The binder covers a surface on Diphthamide biosynthesis protein 3 from ants (Formicidae) that takes in an acidic strand, the short helix after it, and a neighbouring stretch containing prolines and cysteines.

Target sequence: MSRLDYYDEVEIEDFEYDEDEEVYYYPCPCGDQFQISLSDLAAGEEEVTCPSCSLVIKVIYDKEIFRIKQEELERKSDKKELATQQV

Starting binder, a 72-residue minibinder: NHNNMRRMIIRRMMMILRRRIRRLERRIRNNVALLMAGAPRVHRENVREMIRRAKRRIRRLERRLRELERLD

Here is the predicted structure of the unmutated complex.
Amino acid sequence: MSRLDYYDEVEIEDFEYDEDEEVYYYPCPCGDQFQISLSDLAAGEEEVTCPSCSLVIKVIYDKEIFRIKQEELERKSDKKELATQQV
Amino acid sequence: NHNNMRRMIIRRMMMILRRRIRRLERRIRNNVALLMAGAPRVHRENVREMIRRAKRRIRRLERRLRELERLD
């Protein structure tokens, strides 16, 4: 049985996304942030622990959508590398 | 028929919005409880901002829900 006492259950749409780091952030009541990478979401991770206070949240998202999203980003990155190699 | 399918889609969208509103309402209750408990590990301004954001999102979702109710 998974954890029953999460501090919160948060939809991924409520996180702030950093495109450069490919990490989603959500504020913790302790003043730090929860963080979960795009690759962790694509791998099916759904629990995040605050690094400062050990509060735990559950991330509500569609795992298959994120698996597809990561594959699409990898394809775009590959095309970008080919284009910049000409310079 | 097509009218029945349209109503089913609208009602499914409404159910999703109501579920999200309930989750946001629970978030507000839990964060208010953190403020009322007075625990020293709580950054009070962060918690207040989390409550304000949740309230704003509820208002947006309630507006969208009313729009869908008019189509149903």

The binder's first helix lies along target residues Tyr7 to Glu11. Its connecting loop and second helix cover target Tyr26 to Gly31, and both helices reach target Asp14. All structures and outcomes here are a structural model's predictions, plausible but untested by experiment. Each design is made from, and compared with, the baseline, meaning the best design so far.

How does V42A, in the binder's loop, fare?

Result: It scores below the baseline and is dropped. Val42 only grazes target Pro29, yet with alanine the model cannot place the binder reliably. So faint a contact does not explain the loss.

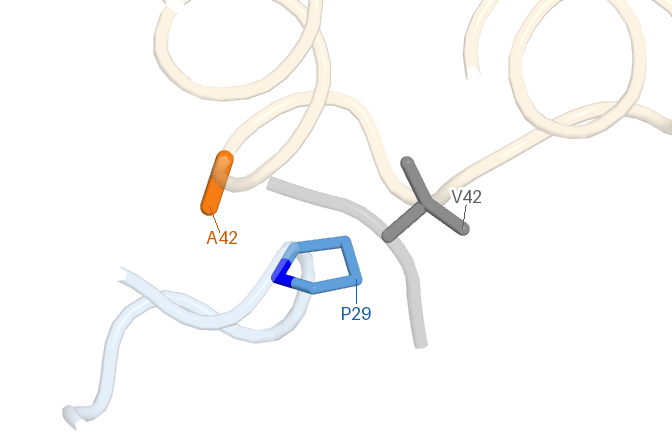
V42A laid onto the earlier pose near target Pro29, with the old side chain gray, the new one orange and target residues blue. The close-ups each come from a single predicted structure, whose polar contacts are dashed; the text follows the consensus of the predictions, so the two can differ.

What happens with N31H/R57I, one change in each helix?

Result: The pair scores above the baseline and is carried forward. His31 keeps the hydrogen bond that Asn31 makes to target Tyr7 and adds packing against it. Ile57 gives up a salt bridge to target Asp14 and scarcely reaches that residue. Meanwhile, binder Arg23 gains packing against target Glu11, while binder Arg20 loses its salt bridge there. Neither change can be credited alone.

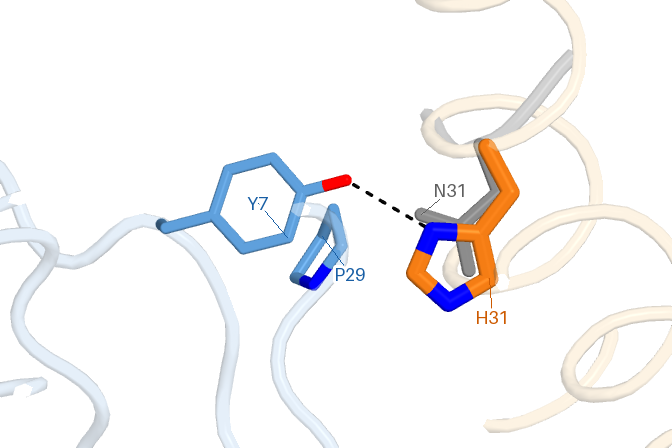
N31H with target Tyr7 and Pro29.

How does R27Y, in the first helix, compare?

Result: This design scores far below the baseline. Arg27 forms salt bridges with target Asp8, Glu11 and Asp14, hydrogen-bonds to the Glu9 backbone and rests against Val10. With tyrosine, no dependable complex emerges, probably because a neutral ring cannot satisfy this cluster of negative charges.

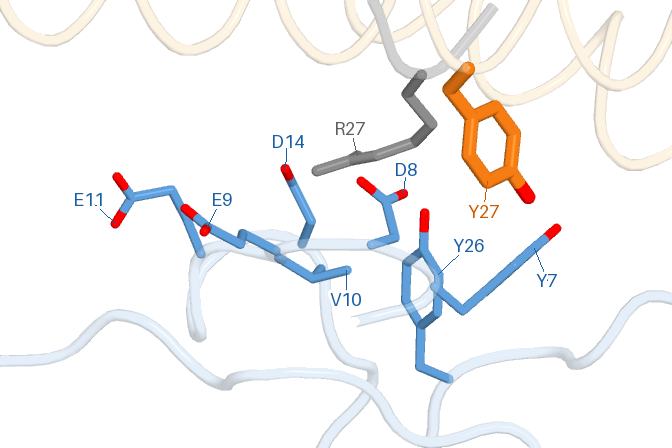
R27Y with target Tyr7 to Glu11, Asp14 and Tyr26.

What comes of R20H/L34F, both in the first helix?

Result: Together they score far below the baseline. Arg20 lies against target Glu11 and now pairs with Asp14, while binder Leu34 touches target Tyr7 and Pro29. The altered binder's placement is uncertain. Lost charge, a bulkier ring or both could be responsible.

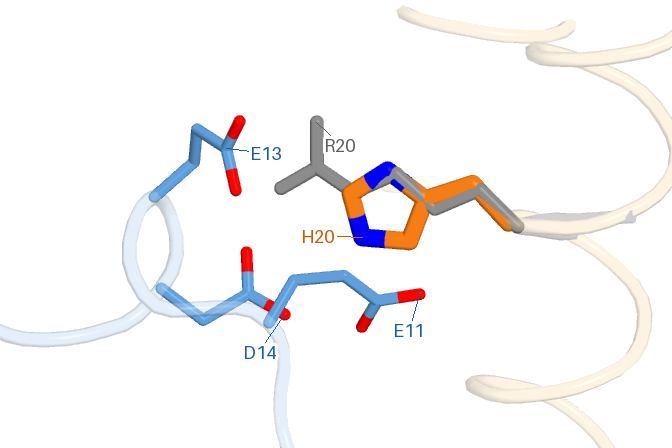
R20H laid onto the earlier pose, with target Glu11, Glu13 and Asp14.

Where does N46Q, in the second helix, land?

Result: It scores far above the baseline and replaces it. Asn46 hydrogen-bonds to the backbone of target Cys28. Gln46 keeps that bond, adds bonds to the backbone of target Gly31 and Asp32, and nestles against Pro27 and Gly31. The extra methylene seems to bring the amide within reach of more backbone, outweighing the contact that binder Leu34 loses with target Tyr7.

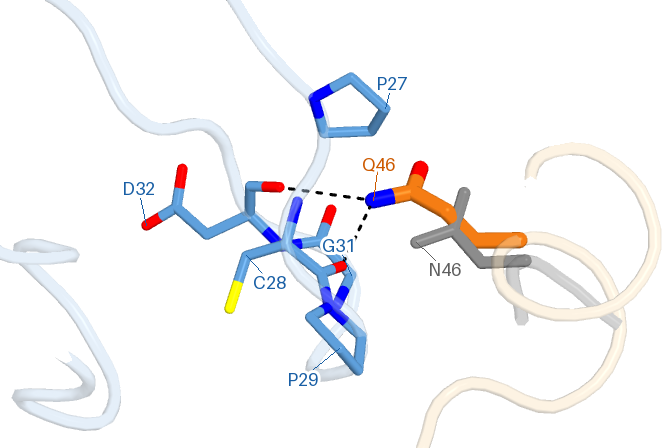
N46Q with target Pro27, Cys28, Pro29, Gly31 and Asp32.

What does the loop change H43N do?

Result: The design scores about level with the baseline, so His43 stays. Both residues touch target Gly31 and share a main-chain hydrogen bond with target Pro29. That bond uses no side-chain atoms, which may explain the tolerance.

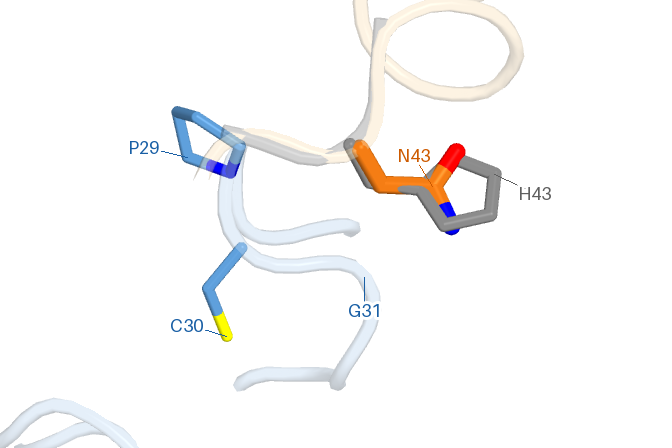
H43N with target Pro29, Cys30 and Gly31.

How does R27N/H31W, in the first helix, fare?

Result: It scores far below the baseline, and the model finds no convincing fit. Asparagine is short and neutral, so it presumably cannot replace the salt bridges from Arg27 to the target's acids. Tryptophan may also disturb the place His31 occupies against target Tyr7. This design cannot separate the two effects.

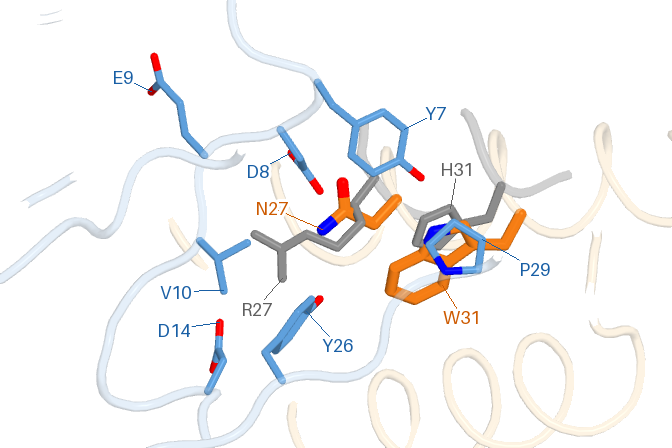
R27N/H31W with target Tyr7 to Val10, Asp14, Tyr26 and Pro29.

What about R27W, in the same helix?

Result: Tryptophan scores far below the baseline. The arginine's salt bridges give way to an uncertain placement. As with tyrosine, aromatic bulk appears to be no substitute for positive charge beside target Asp8, Glu11 and Asp14.

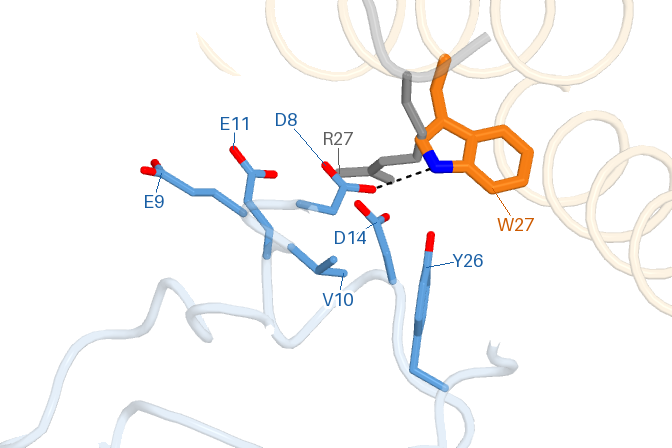
R27W with target Asp8 to Glu11, Asp14 and Tyr26.

What follows from H31V/H43T, in the first helix and the loop?

Result: The pair scores far below the baseline, without a trustworthy docked arrangement. Valine cannot supply the side-chain hydrogen bond from His31 to target Tyr7, and branched threonine might distort the loop where His43 meets target Pro29 and Gly31. Either change could be at fault.

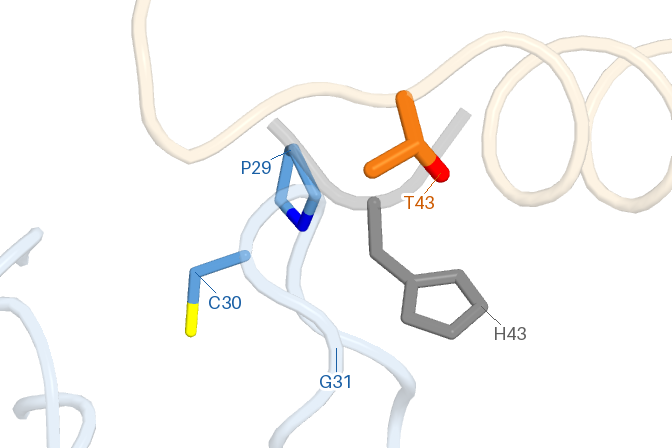
H43T laid onto the earlier pose, with target Pro29, Cys30 and Gly31.

How does I57N, in the second helix, compare?

Result: The two designs score about the same, and Ile57 remains. Either side chain only brushes target Asp14, suggesting that this position contributes little. Elsewhere, binder Leu34 regains contact with target Tyr7, and binder Arg20 loses its packing against target Glu11.

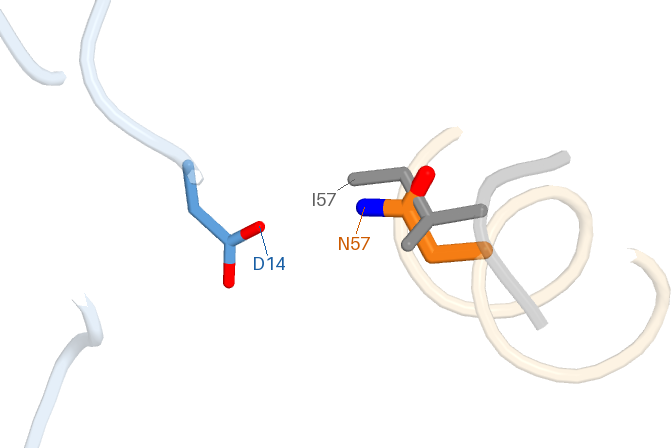
I57N with target Asp14.

Where does R53Y, also in the second helix, land?

Result: Scoring above the baseline, it is carried forward. Arg53 hydrogen-bonds to the backbone of target Asp14 and leans against that residue, whereas Tyr53 keeps only the hydrogen bond. The contacts do not account for the gain.

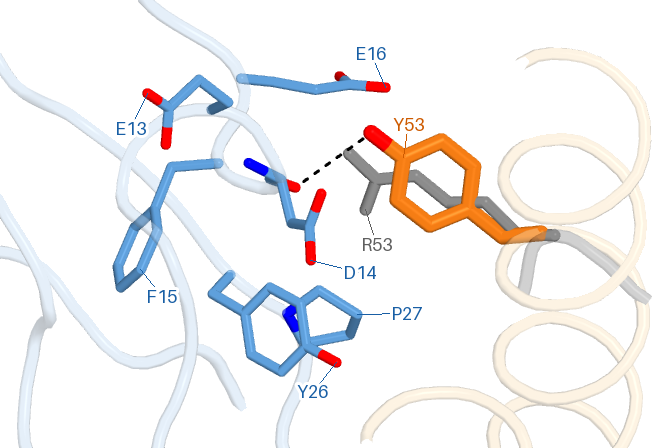
R53Y with target Glu13 to Glu16, Tyr26 and Pro27.

What happens with R23K/Q46I, one change in each helix?

Result: This combination scores far below the baseline. Lys23 keeps the arginine's salt bridge and packing with target Glu11, but trades contact with Ile60 for packing and a backbone hydrogen bond at Glu9. Binder Arg27 also loses touch with target Val10. Ile46 merely skims the target, forfeiting the glutamine's bonds to the Cys28 and Asp32 backbone. Those bonds are a plausible cause, though the lysine may contribute.

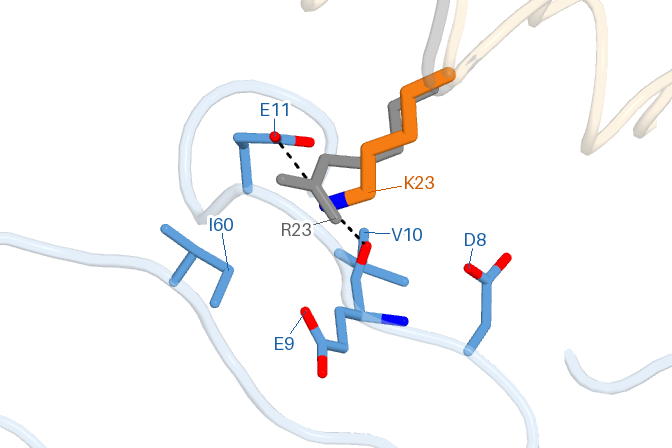
R23K with target Asp8 to Glu11 and Ile60.

What comes of R20D/V47E, again spanning both helices?

Result: It scores far below the baseline, leaving the binder's position unresolved. Asp20 puts a negative charge where arginine meets target Glu11 and Asp14, and binder Glu47 puts another where valine rests on target Pro29. Repulsion and the loss of a nonpolar contact are both reasonable suspects.

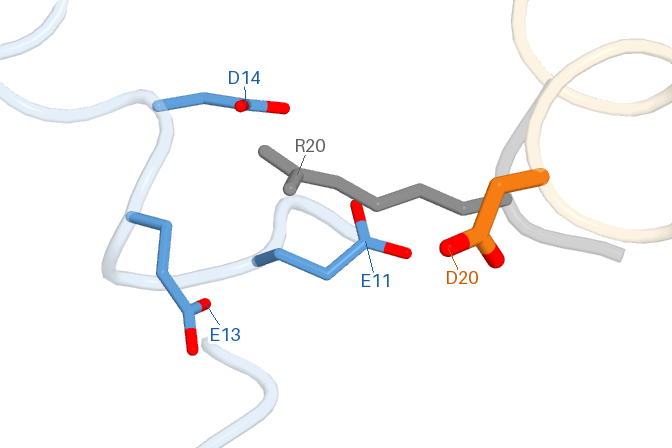
R20D laid onto the earlier pose, with target Glu11, Glu13 and Asp14.

How does Q46L, in the second helix, fare?

Result: Leucine scores below the baseline. It still touches target Pro27 but loses Gly31 and the backbone bonds to Cys28 and Asp32. Along the same helix, binder Met50 loses contact with target Pro29, and binder Tyr53 and Ile57 lose theirs with target Asp14. New contacts from binder Asn30 and His31 to target Tyr7 do not compensate, suggesting that the glutamine's amide helps seat the second helix.

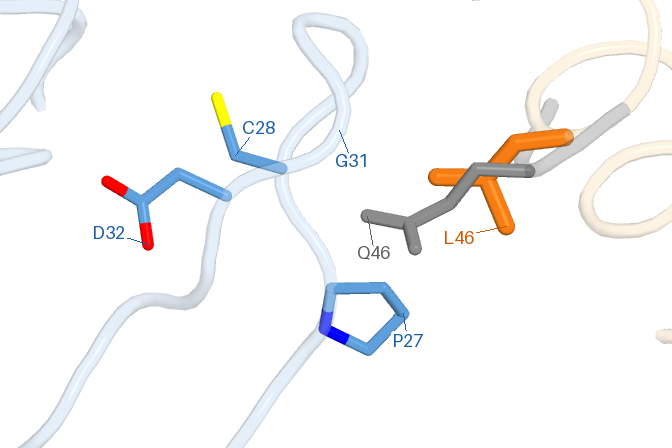
Q46L with target Pro27, Cys28, Gly31 and Asp32.

What does H31W, in the first helix, do on its own?

Result: The design scores far below the baseline. Trp31 retains the hydrogen bond to target Tyr7, but binder Arg20, Arg23 and Met50 lose packing against target Glu11, Ile60 and Tyr26, respectively. The larger ring may shift the whole binder. The earlier R27N/H31W outcome therefore cannot be pinned on R27N alone.

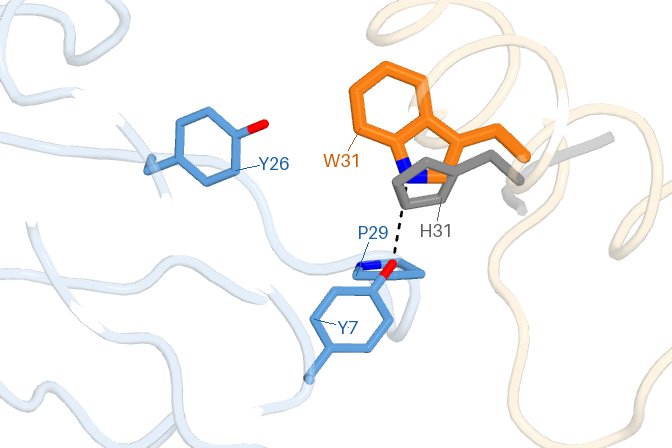
H31W with target Tyr7, Tyr26 and Pro29.

Where does M50R, in the second helix, land?

Result: Arginine scores far below the baseline, and the model cannot settle on a complex. Met50 fits against target Tyr26, Pro27 and Pro29, a largely nonpolar patch that is probably a poor home for a charge.

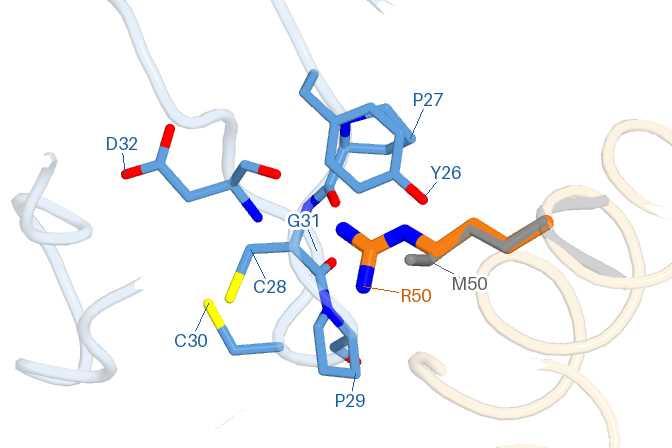
M50R laid onto the earlier pose, with target Tyr26 to Asp32.

The best design overall carries N31H/N46Q/R53Y/R57I. It scores far above the starting binder, and its interface is predicted with confidence.

Final sequence: NHNNMRRMIIRRMMMILRRRIRRLERRIRNHVALLMAGAPRVHREQVREMIRYAKRIIRRLERRLRELERLD

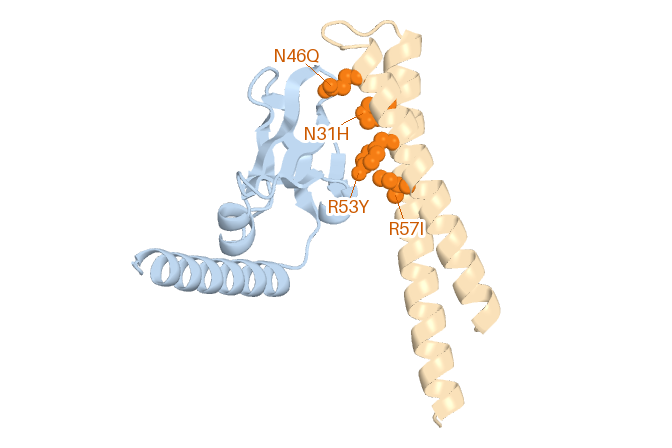
The whole final complex, with the target pale blue, the binder pale orange and side chains that differ from the start as orange spheres.

The predictions favor a binder that presents positive charge to the target's acidic face. Binder Arg27 is the clearest case, bridging target Asp8, Glu11 and Asp14. Binder Arg20 and Arg23 support it, though neither is changed in isolation. At binder position 46, glutamine is preferred, apparently for an amide that reaches the target backbone at Cys28 and Asp32. Nonpolar binder residues, Met50 along with Leu34 and Val47, cover the patch around target Pro29.

Around this core, the favored binder has histidine at 31 facing target Tyr7 and tyrosine at 53 meeting the backbone of target Asp14. Position 43 accepts histidine or asparagine, and 57 accepts isoleucine or asparagine. For predicted binding, avoid aromatic residues at 27, tryptophan at 31, aliphatic residues at 46 and arginine at 50. Acids at 20 and 47 are also disfavored, at least together.